# A nanobody against a Pseudomonas immunity protein

The target, an Immunity protein 63 domain-containing protein from Pseudomonas: MKSVTEEIQEAVYLVGEKIGAPRSLLVVKTSSPENGSPHVEVKSDGFDYVCSERCLEVFRKHTTSFDELLYWFISDVASKLASDYELANRRIGVDSRRLLFLQYVSILGRISEEWERKAADEVESILIKAPYLDI

The starting nanobody: QVQLQESGGGLVQPGGSLRLSCAASGFSLSDYNMYWVRQAPEKGLEWVSTILYDGGRTYYADSVKGRFTVSRDNAKNTLYLQMNSLKPEDAAQYYCAKDYYGGFPFRIGYRGQGTQVTVSS

Predicted complex (target, then binder):
């Protein structure tokens, strides 16, 4: 029988392959690596997505939804892929976040329309406070 | 290896000033948008400021606009945050970050240890 942790890892690999992520970015940790990378804690009533560094808890998020846990993990992976893509395709005089955010939302949209919408809402929240500005 | 190291925090009176520094190594600061974020006790991470990779554009949270100024020195590969007219609500652990997108946690090696700012009453 597969443990809950093994099921999470397999789901992350399956979803991560759909967005072309290397497996090195898809390893699910179950205890803090103490380097700012999040880990997953399985609870009796759901899942925690936790970041701690130098013995200090930076954040802890709780969900009863397996899909939401996967979203949190995969969205971190997608942000890394989008960042690499933007750096490789950077255009002078254009706000780099235009390509970055477009890629981030597009990557997550390859998984589902729901994830695309969640990503787009996150981006809009950022842009309200820091609108695009080209030179 | 990518590293960020914040410094310059400390204890200051209300209305005082501090200048935070963020020394970067393992990458060229000029290739990336850089961010200042902060975390007060029992609160989540709060975005403070952004400076774009081309150095020409800066953005600030409404709570700090007009009081804080972000800048960079590419020759020293160092990011700065000048904080003036400090208020008790500015007290927090301050971090510089290379990749920050809303509520996302920091990446491995892309956020420093932070530096504490305390505003005395």

## The site

The nanobody's CDR1 and CDR2 loops meet the target around Arg90 to Arg97, with CDR2 also reaching the target's tail, Ala130 to Ile135. CDR3 faces helices bearing target Asp76, Ser79 and Phe101, while the framework rests near target Glu53 and Val58. Numbering runs sequentially along each chain, not by an antibody scheme.

Every structure and outcome here is computed, not measured in an assay. Each variant is compared with the template, the best design so far.

## CDR2 and the target's tail

Rate L52M/G56R: helps, hurts, or neutral?

Prediction: It helps, and becomes the template. Binder Met52 keeps leucine's contact with target Arg97 but gives up target Asp95. Binder Arg56 reaches target Ile135, where glycine has no lasting contact. The added reach may contribute, but neither mutation can take sole credit.

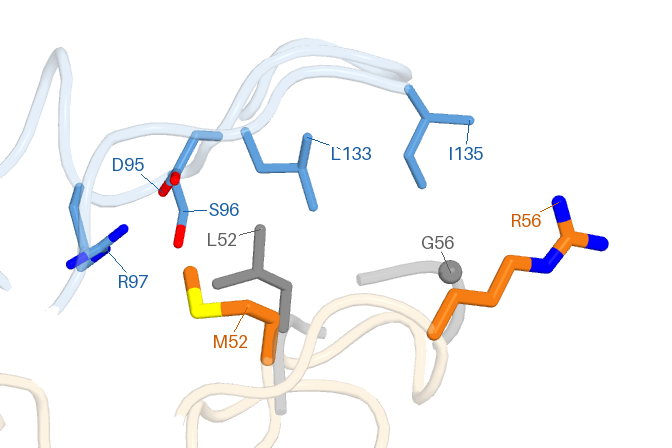
L52M/G56R near target Asp95, Arg97 and Ile135, with old side chains gray, new ones orange and target residues blue. Throughout, dashed lines are the polar contacts of just the one model drawn; the text counts only contacts that most of the models share.

What happens to binding if we go with M52R/R57F?

Prediction: Binding gets much weaker, so the template stays. In the template, binder Met52 touches target Arg97, and binder Arg57 lies along target Asp95, Leu133 and Ile135, hydrogen-bonding to the Leu133 backbone. The variant cannot be placed reliably. One possible cause is a new positive charge near target Arg97.

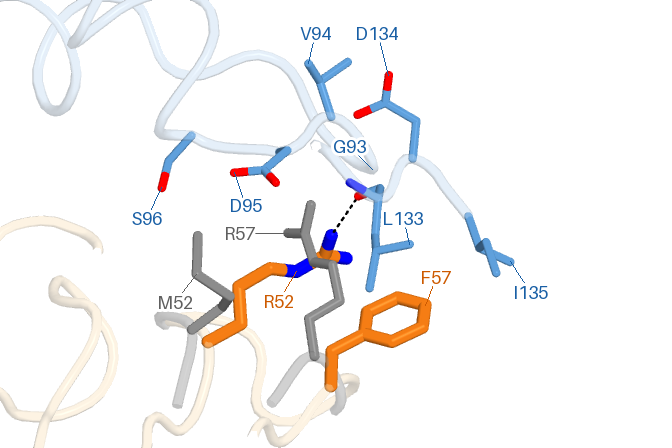
M52R/R57F with target Asp95, Leu133 and Ile135.

## Across the three CDRs

Would you expect N33D/R57L/F106M to loosen this binder's hold on the target?

Prediction: No, it tightens it, and all three mutations carry forward. Binder Asp33 preserves the hydrogen bond to target Ser96. Binder Leu57 fits against target Asp95, Leu133 and Asp134, without arginine's hydrogen bond. Flexible binder Met106 adds target Phe59 to an existing contact with target Lys61. The shared gain comes even though binder Met52 leaves target Arg97 and binder Tyr59 loses its bond to target Pro131.

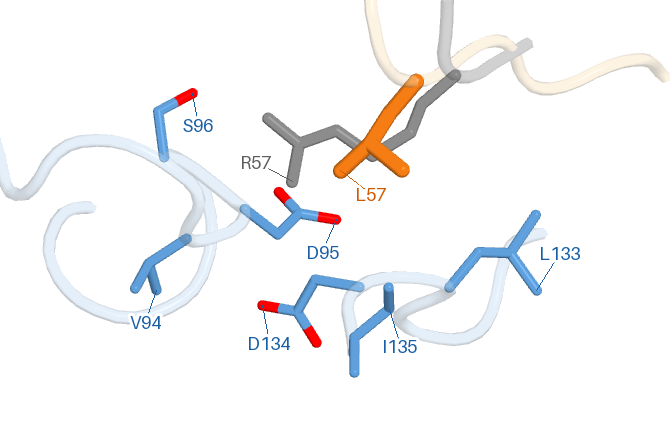
R57L with target Asp95, Leu133 and Asp134.

Rate M52L/M106F: helps, hurts, or neutral?

Prediction: It hurts badly, and both methionines stay. Binder Leu52 presses on target Asp95, which methionine only grazes, while binder Phe106 keeps target Phe59 but loses Lys61. Elsewhere, binder Leu57 leaves target Asp95 and Asp134, and binder Arg107 shifts its packing from target Tyr104 to Asp76. These knock-on changes may explain the cost.

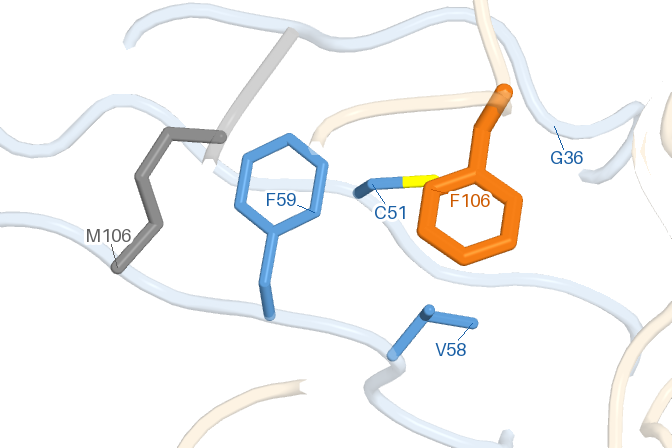
M106F near target Val58 and Phe59, with the old binder overlaid on the new pose.

What happens to binding if we go with Y53D/R107H?

Prediction: It weakens sharply, and neither mutation is kept. In the template, binder Tyr53 leans on target Arg90. Binder Arg107 forms salt bridges with target Asp76 and Glu122 and hydrogen bonds with target Ser75 and Tyr104. No dependable pose emerges for the variant, but a shorter, mostly uncharged histidine seems unlikely to sustain that network, and aspartate lacks tyrosine's broad ring.

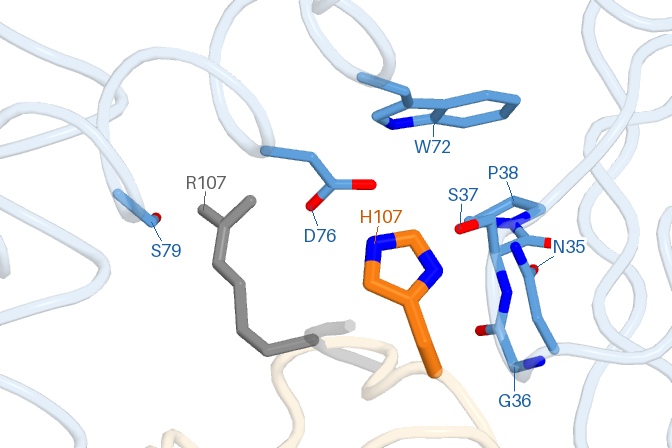
R107H overlaid on the earlier pose, near target Trp72, Asp76 and Ser79.

Would you expect Y32D/F104R/R107H to loosen the binder's hold?

Prediction: Yes, it loosens greatly, so the template stands. Binder Tyr32 and Phe104 normally cover target Leu87 and Ile126, respectively. Charged replacements probably suit these hydrophobic partners poorly, and binder Arg107 is removed again. With the variant's placement uncertain, the blame cannot be divided.

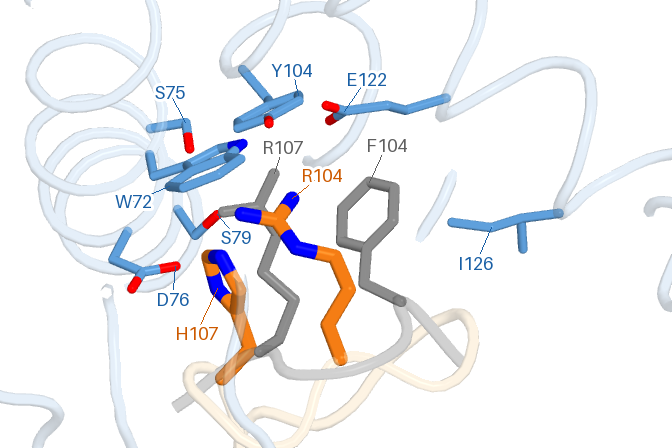
F104R/R107H overlaid on the earlier pose, near target Asp76, Glu122 and Ile126.

Rate I108Q: helps, hurts, or neutral?

Prediction: Neutral, and isoleucine stays. Binder Ile108 only brushes target Gly36, and glutamine finds no lasting partner. With so little contact, a switch from hydrophobic to polar apparently matters little.

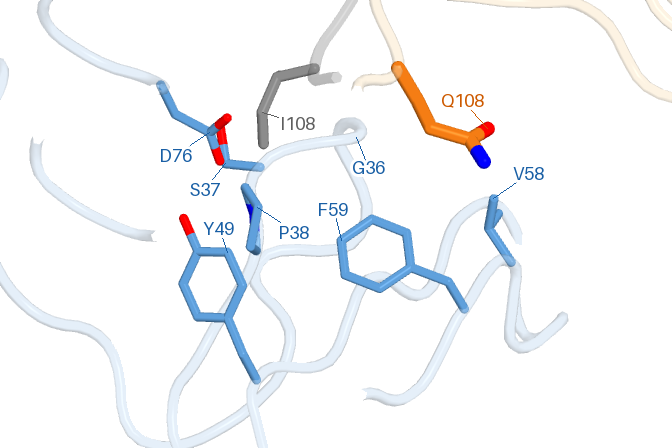
I108Q with target Gly36, Pro38 and Phe59.

What happens to binding if we go with M52R/R56G/L57Y?

Prediction: Binding gets much weaker, and the variant is dropped. In the template, binder Met52 and Arg56 skim the target's Gly93 to Ser96 stretch, while binder Leu57 nestles against target Asp95, Leu133 and Asp134. Larger residues at 52 and 57 might crowd this region, but there is no trustworthy pose to confirm it.

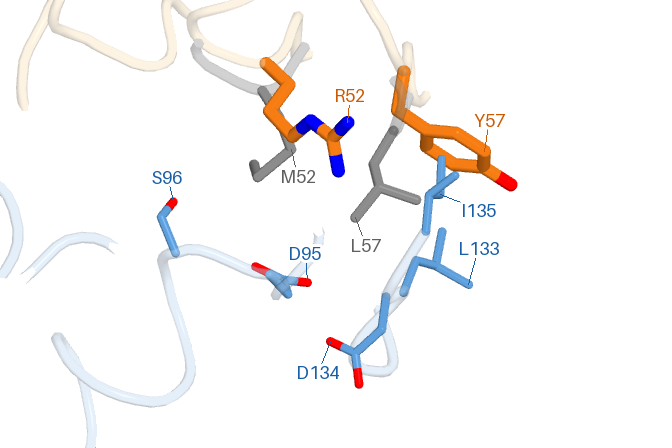
M52R/L57Y with target Asp95, Ser96 and Leu133.

## The CDR2 patch and the flank of CDR3

Would you expect Y59W to loosen the binder's hold?

Prediction: No, it tightens it, and Trp59 joins the template. Binder Tyr59 touches target Arg97 and Leu133, hydrogen-bonding to target Asp95 and the Leu133 backbone. Tryptophan spreads over target Asp95, Arg97, Ala130 and Leu133, and bonds to the backbone of target Pro131. Its larger ring likely bridges these two target segments better, outweighing some lost packing by binder Met106 and Arg107.

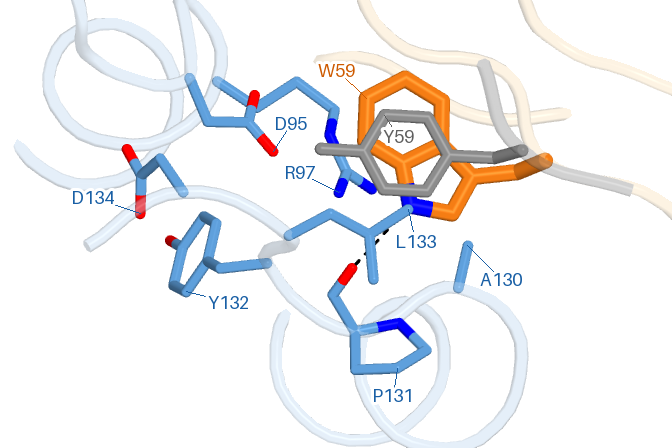
Y59W with target Asp95, Arg97, Ala130, Pro131 and Leu133.

Rate M52R: helps, hurts, or neutral?

Prediction: It hurts severely, so methionine stays. Binder Met52 only grazes target Val94, Asp95 and Ser96, yet arginine alone leaves the complex without a convincing arrangement. Those light contacts do not explain the loss, though arginine's length or charge may be hard to accommodate. This mutation could account for both earlier losses that include it.

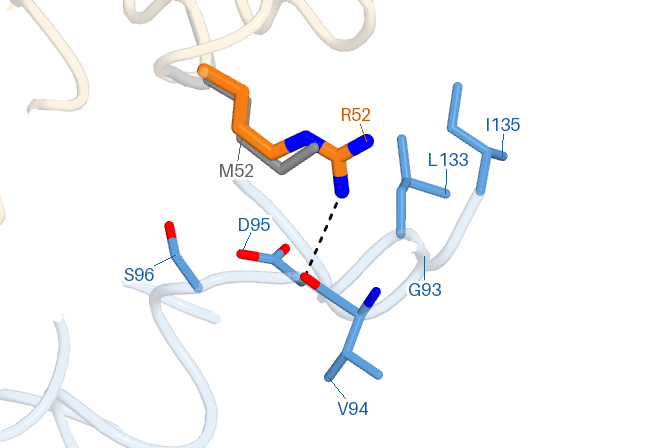
M52R with target Val94, Asp95 and Ser96.

What happens to binding if we go with M106F?

Prediction: Nothing really; it's roughly unchanged, and the template stays. Binder Met106 now has no stable contact, and phenylalanine reaches target Phe59 without evident benefit. This points toward M52L as the trouble in M52L/M106F, although the template has since changed.

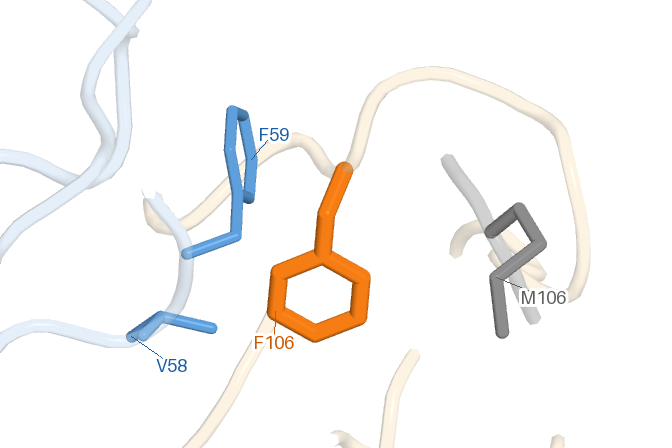
M106F near target Val58 and Phe59, with the old binder superimposed on the new pose.

Would you expect R56A/W59Y to loosen the binder's hold?

Prediction: Yes, it loosens, and neither mutation is kept. Binder Ala56 loses arginine's faint touch on target Gly93 and Val94. Binder Tyr59 hydrogen-bonds to target Asp95 instead of packing against it, and its backbone partner moves from target Pro131 to Leu133. Binder Tyr101 also leaves target Ser79. Given the Y59W result, losing tryptophan is the likelier cause.

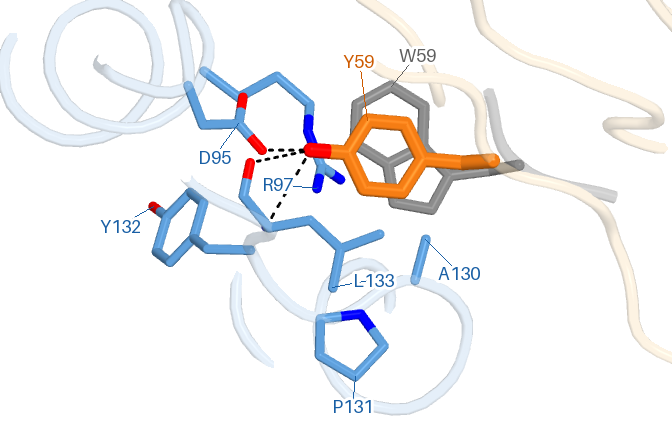
W59Y with target Asp95, Pro131 and Leu133.

## Around target Arg90 and the helices

Rate Y32R/Y53F/T58V: helps, hurts, or neutral?

Prediction: It hurts greatly, and the template stands. Binder Arg32 trades tyrosine's packing on target Leu87 for a hydrogen bond to target Ser83, and sits near target Lys80, which probably repels it. Binder Phe53 keeps target Arg90 and Ser96 and adds Ile92, while binder position 58 still just skims target Leu133. Binder Asp31 and Trp47 also lose packing. Position 32 is the leading suspect, though it is not tested alone.

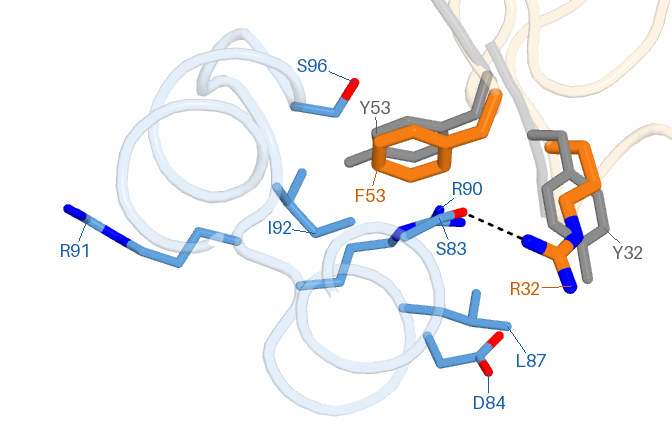
Y32R/Y53F with target Ser83, Leu87, Arg90 and Ile92.

What happens to binding if we go with Y35D/Y53W/Y100L?

Prediction: It stays about the same, and nothing carries forward. Binder Trp53 still lies on target Arg90, exchanging target Ser96 for Ile92, and binder Tyr101 gains target Phe101. Binder positions 35 and 100 have no persistent contact before or after. A different aromatic ring at 53 appears acceptable.

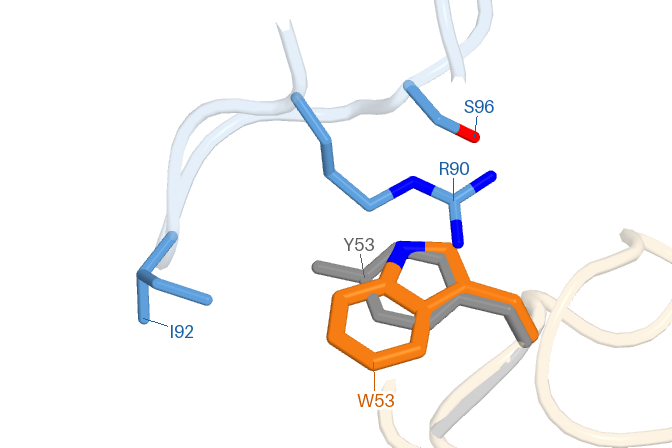
Y53W with target Arg90, Ile92 and Ser96.

Would you expect Y53A/F104L/I108H to loosen the binder's hold?

Prediction: Yes, by a wide margin, so the variant is dropped. It removes the binder's rings from target Arg90 and Ser96 (position 53) and target Ile126 (position 104), whereas binder Ile108 has little contact to lose. No reliable pose results, but lost aromatic packing is a plausible cause.

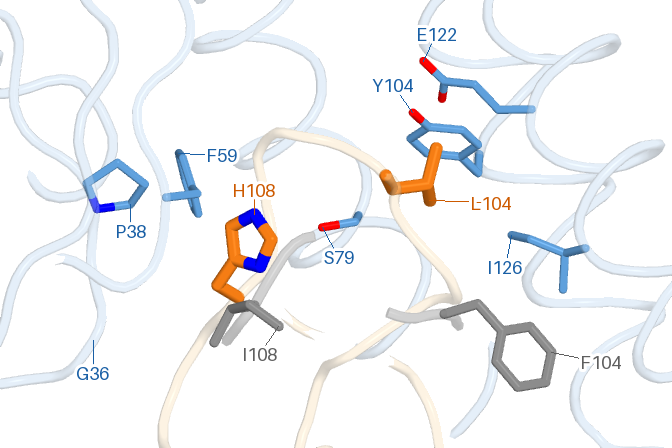
F104L/I108H overlaid on the earlier pose, near target Gly36 and Ile126.

Rate R56A/W59Y/D99S: helps, hurts, or neutral?

Prediction: It hurts, and the template stays. Binder Tyr59 hydrogen-bonds to target Asp95, Arg97 and Leu133, but lacks tryptophan's packing on Asp95 and bond to target Pro131. Binder Ala56 has no steady partner, and binder Ser99 loses aspartate's slight contact with target Ser83. The outcome resembles R56A/W59Y, suggesting that extra hydrogen bonds cannot replace the larger ring.

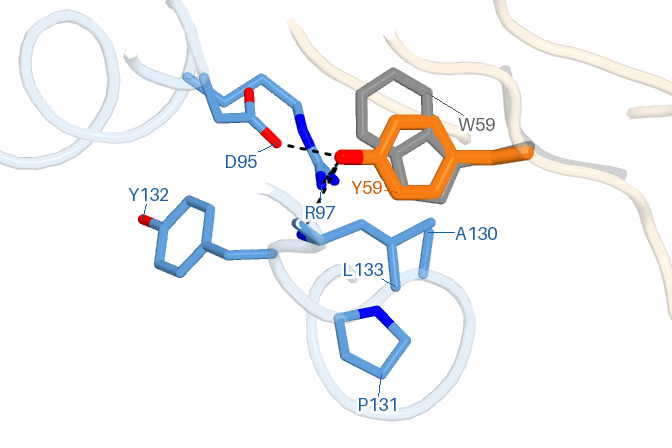
W59Y with target Asp95, Arg97 and Leu133.

What happens to binding if we go with Y53F/L57D/Y100R?

Prediction: Binding gets weaker, and none of these is kept. Binder Phe53 preserves tyrosine's contacts. Unlike the tyrosine it replaces, binder Arg100 engages the target, touching Pro38, bonding to the Gly36 backbone and forming a salt bridge with Asp76. However, binder Asp57 puts a negative charge beside target Asp95, which loses its packing with binder positions 57 and 59. Repulsion there may outweigh the new contacts.

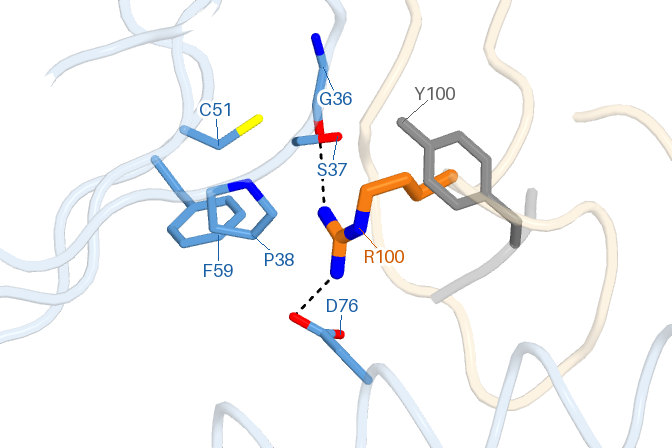
Y100R near target Gly36, Pro38 and Asp76, with the old binder overlaid on the new pose.

Would you expect D33H/G102F to loosen the binder's hold?

Prediction: Yes, it loosens a great deal, and the template stands. Binder His33 retains the hydrogen bond to target Ser96, and binder Phe102 presses on target Ile126, which glycine hardly reaches. Binder Arg56 and Tyr101 gain contacts, but binder Trp47 leaves target Ala130, and binder Leu57 and Trp59 leave target Asp95. Added bulk at either mutated position may shift the binder off that patch.

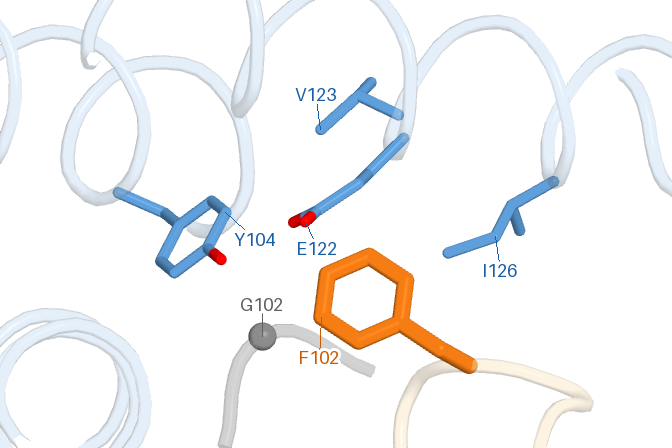
G102F near target Tyr104, Glu122 and Ile126, with the old binder overlaid on the new pose.

## The whole interface

The best design is the template established by Y59W, carrying N33D/L52M/G56R/R57L/Y59W/F106M. It is predicted to bind far better than the starting nanobody, with moderate confidence in the modelled interface.

Its sequence: QVQLQESGGGLVQPGGSLRLSCAASGFSLSDYDMYWVRQAPEKGLEWVSTIMYDGRLTWYADSVKGRFTVSRDNAKNTLYLQMNSLKPEDAAQYYCAKDYYGGFPMRIGYRGQGTQVTVSS

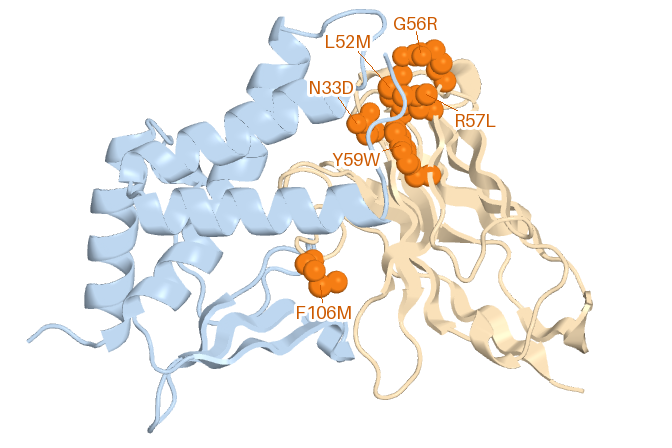
The final complex, with the target pale blue, the binder pale orange and side chains that differ from the start as orange spheres.

In CDR2, the predictions favor broad packing surfaces. Binder Trp59, spanning target Asp95, Arg97 and the tail, is the only gain traced to a single mutation. Combined mutations support methionine at binder position 52, leucine at 57 and an aromatic ring at 53 against target Arg90.

Elsewhere, the favored design keeps binder Tyr32 on target Leu87, binder Phe104 on target Ile126 and binder Arg107 between target Asp76 and Glu122. Binder Asp33 hydrogen-bonds to target Ser96, and the framework holds target Glu53, Arg54 and Val58. Binder positions 106 and 108 look more forgiving.

The predictions argue most directly against arginine at binder position 52. With less certainty, they also disfavor charges at binder positions 32 and 104, an acid at 57, small residues at 53, histidine at 107, and added bulk at 33 and 102 together.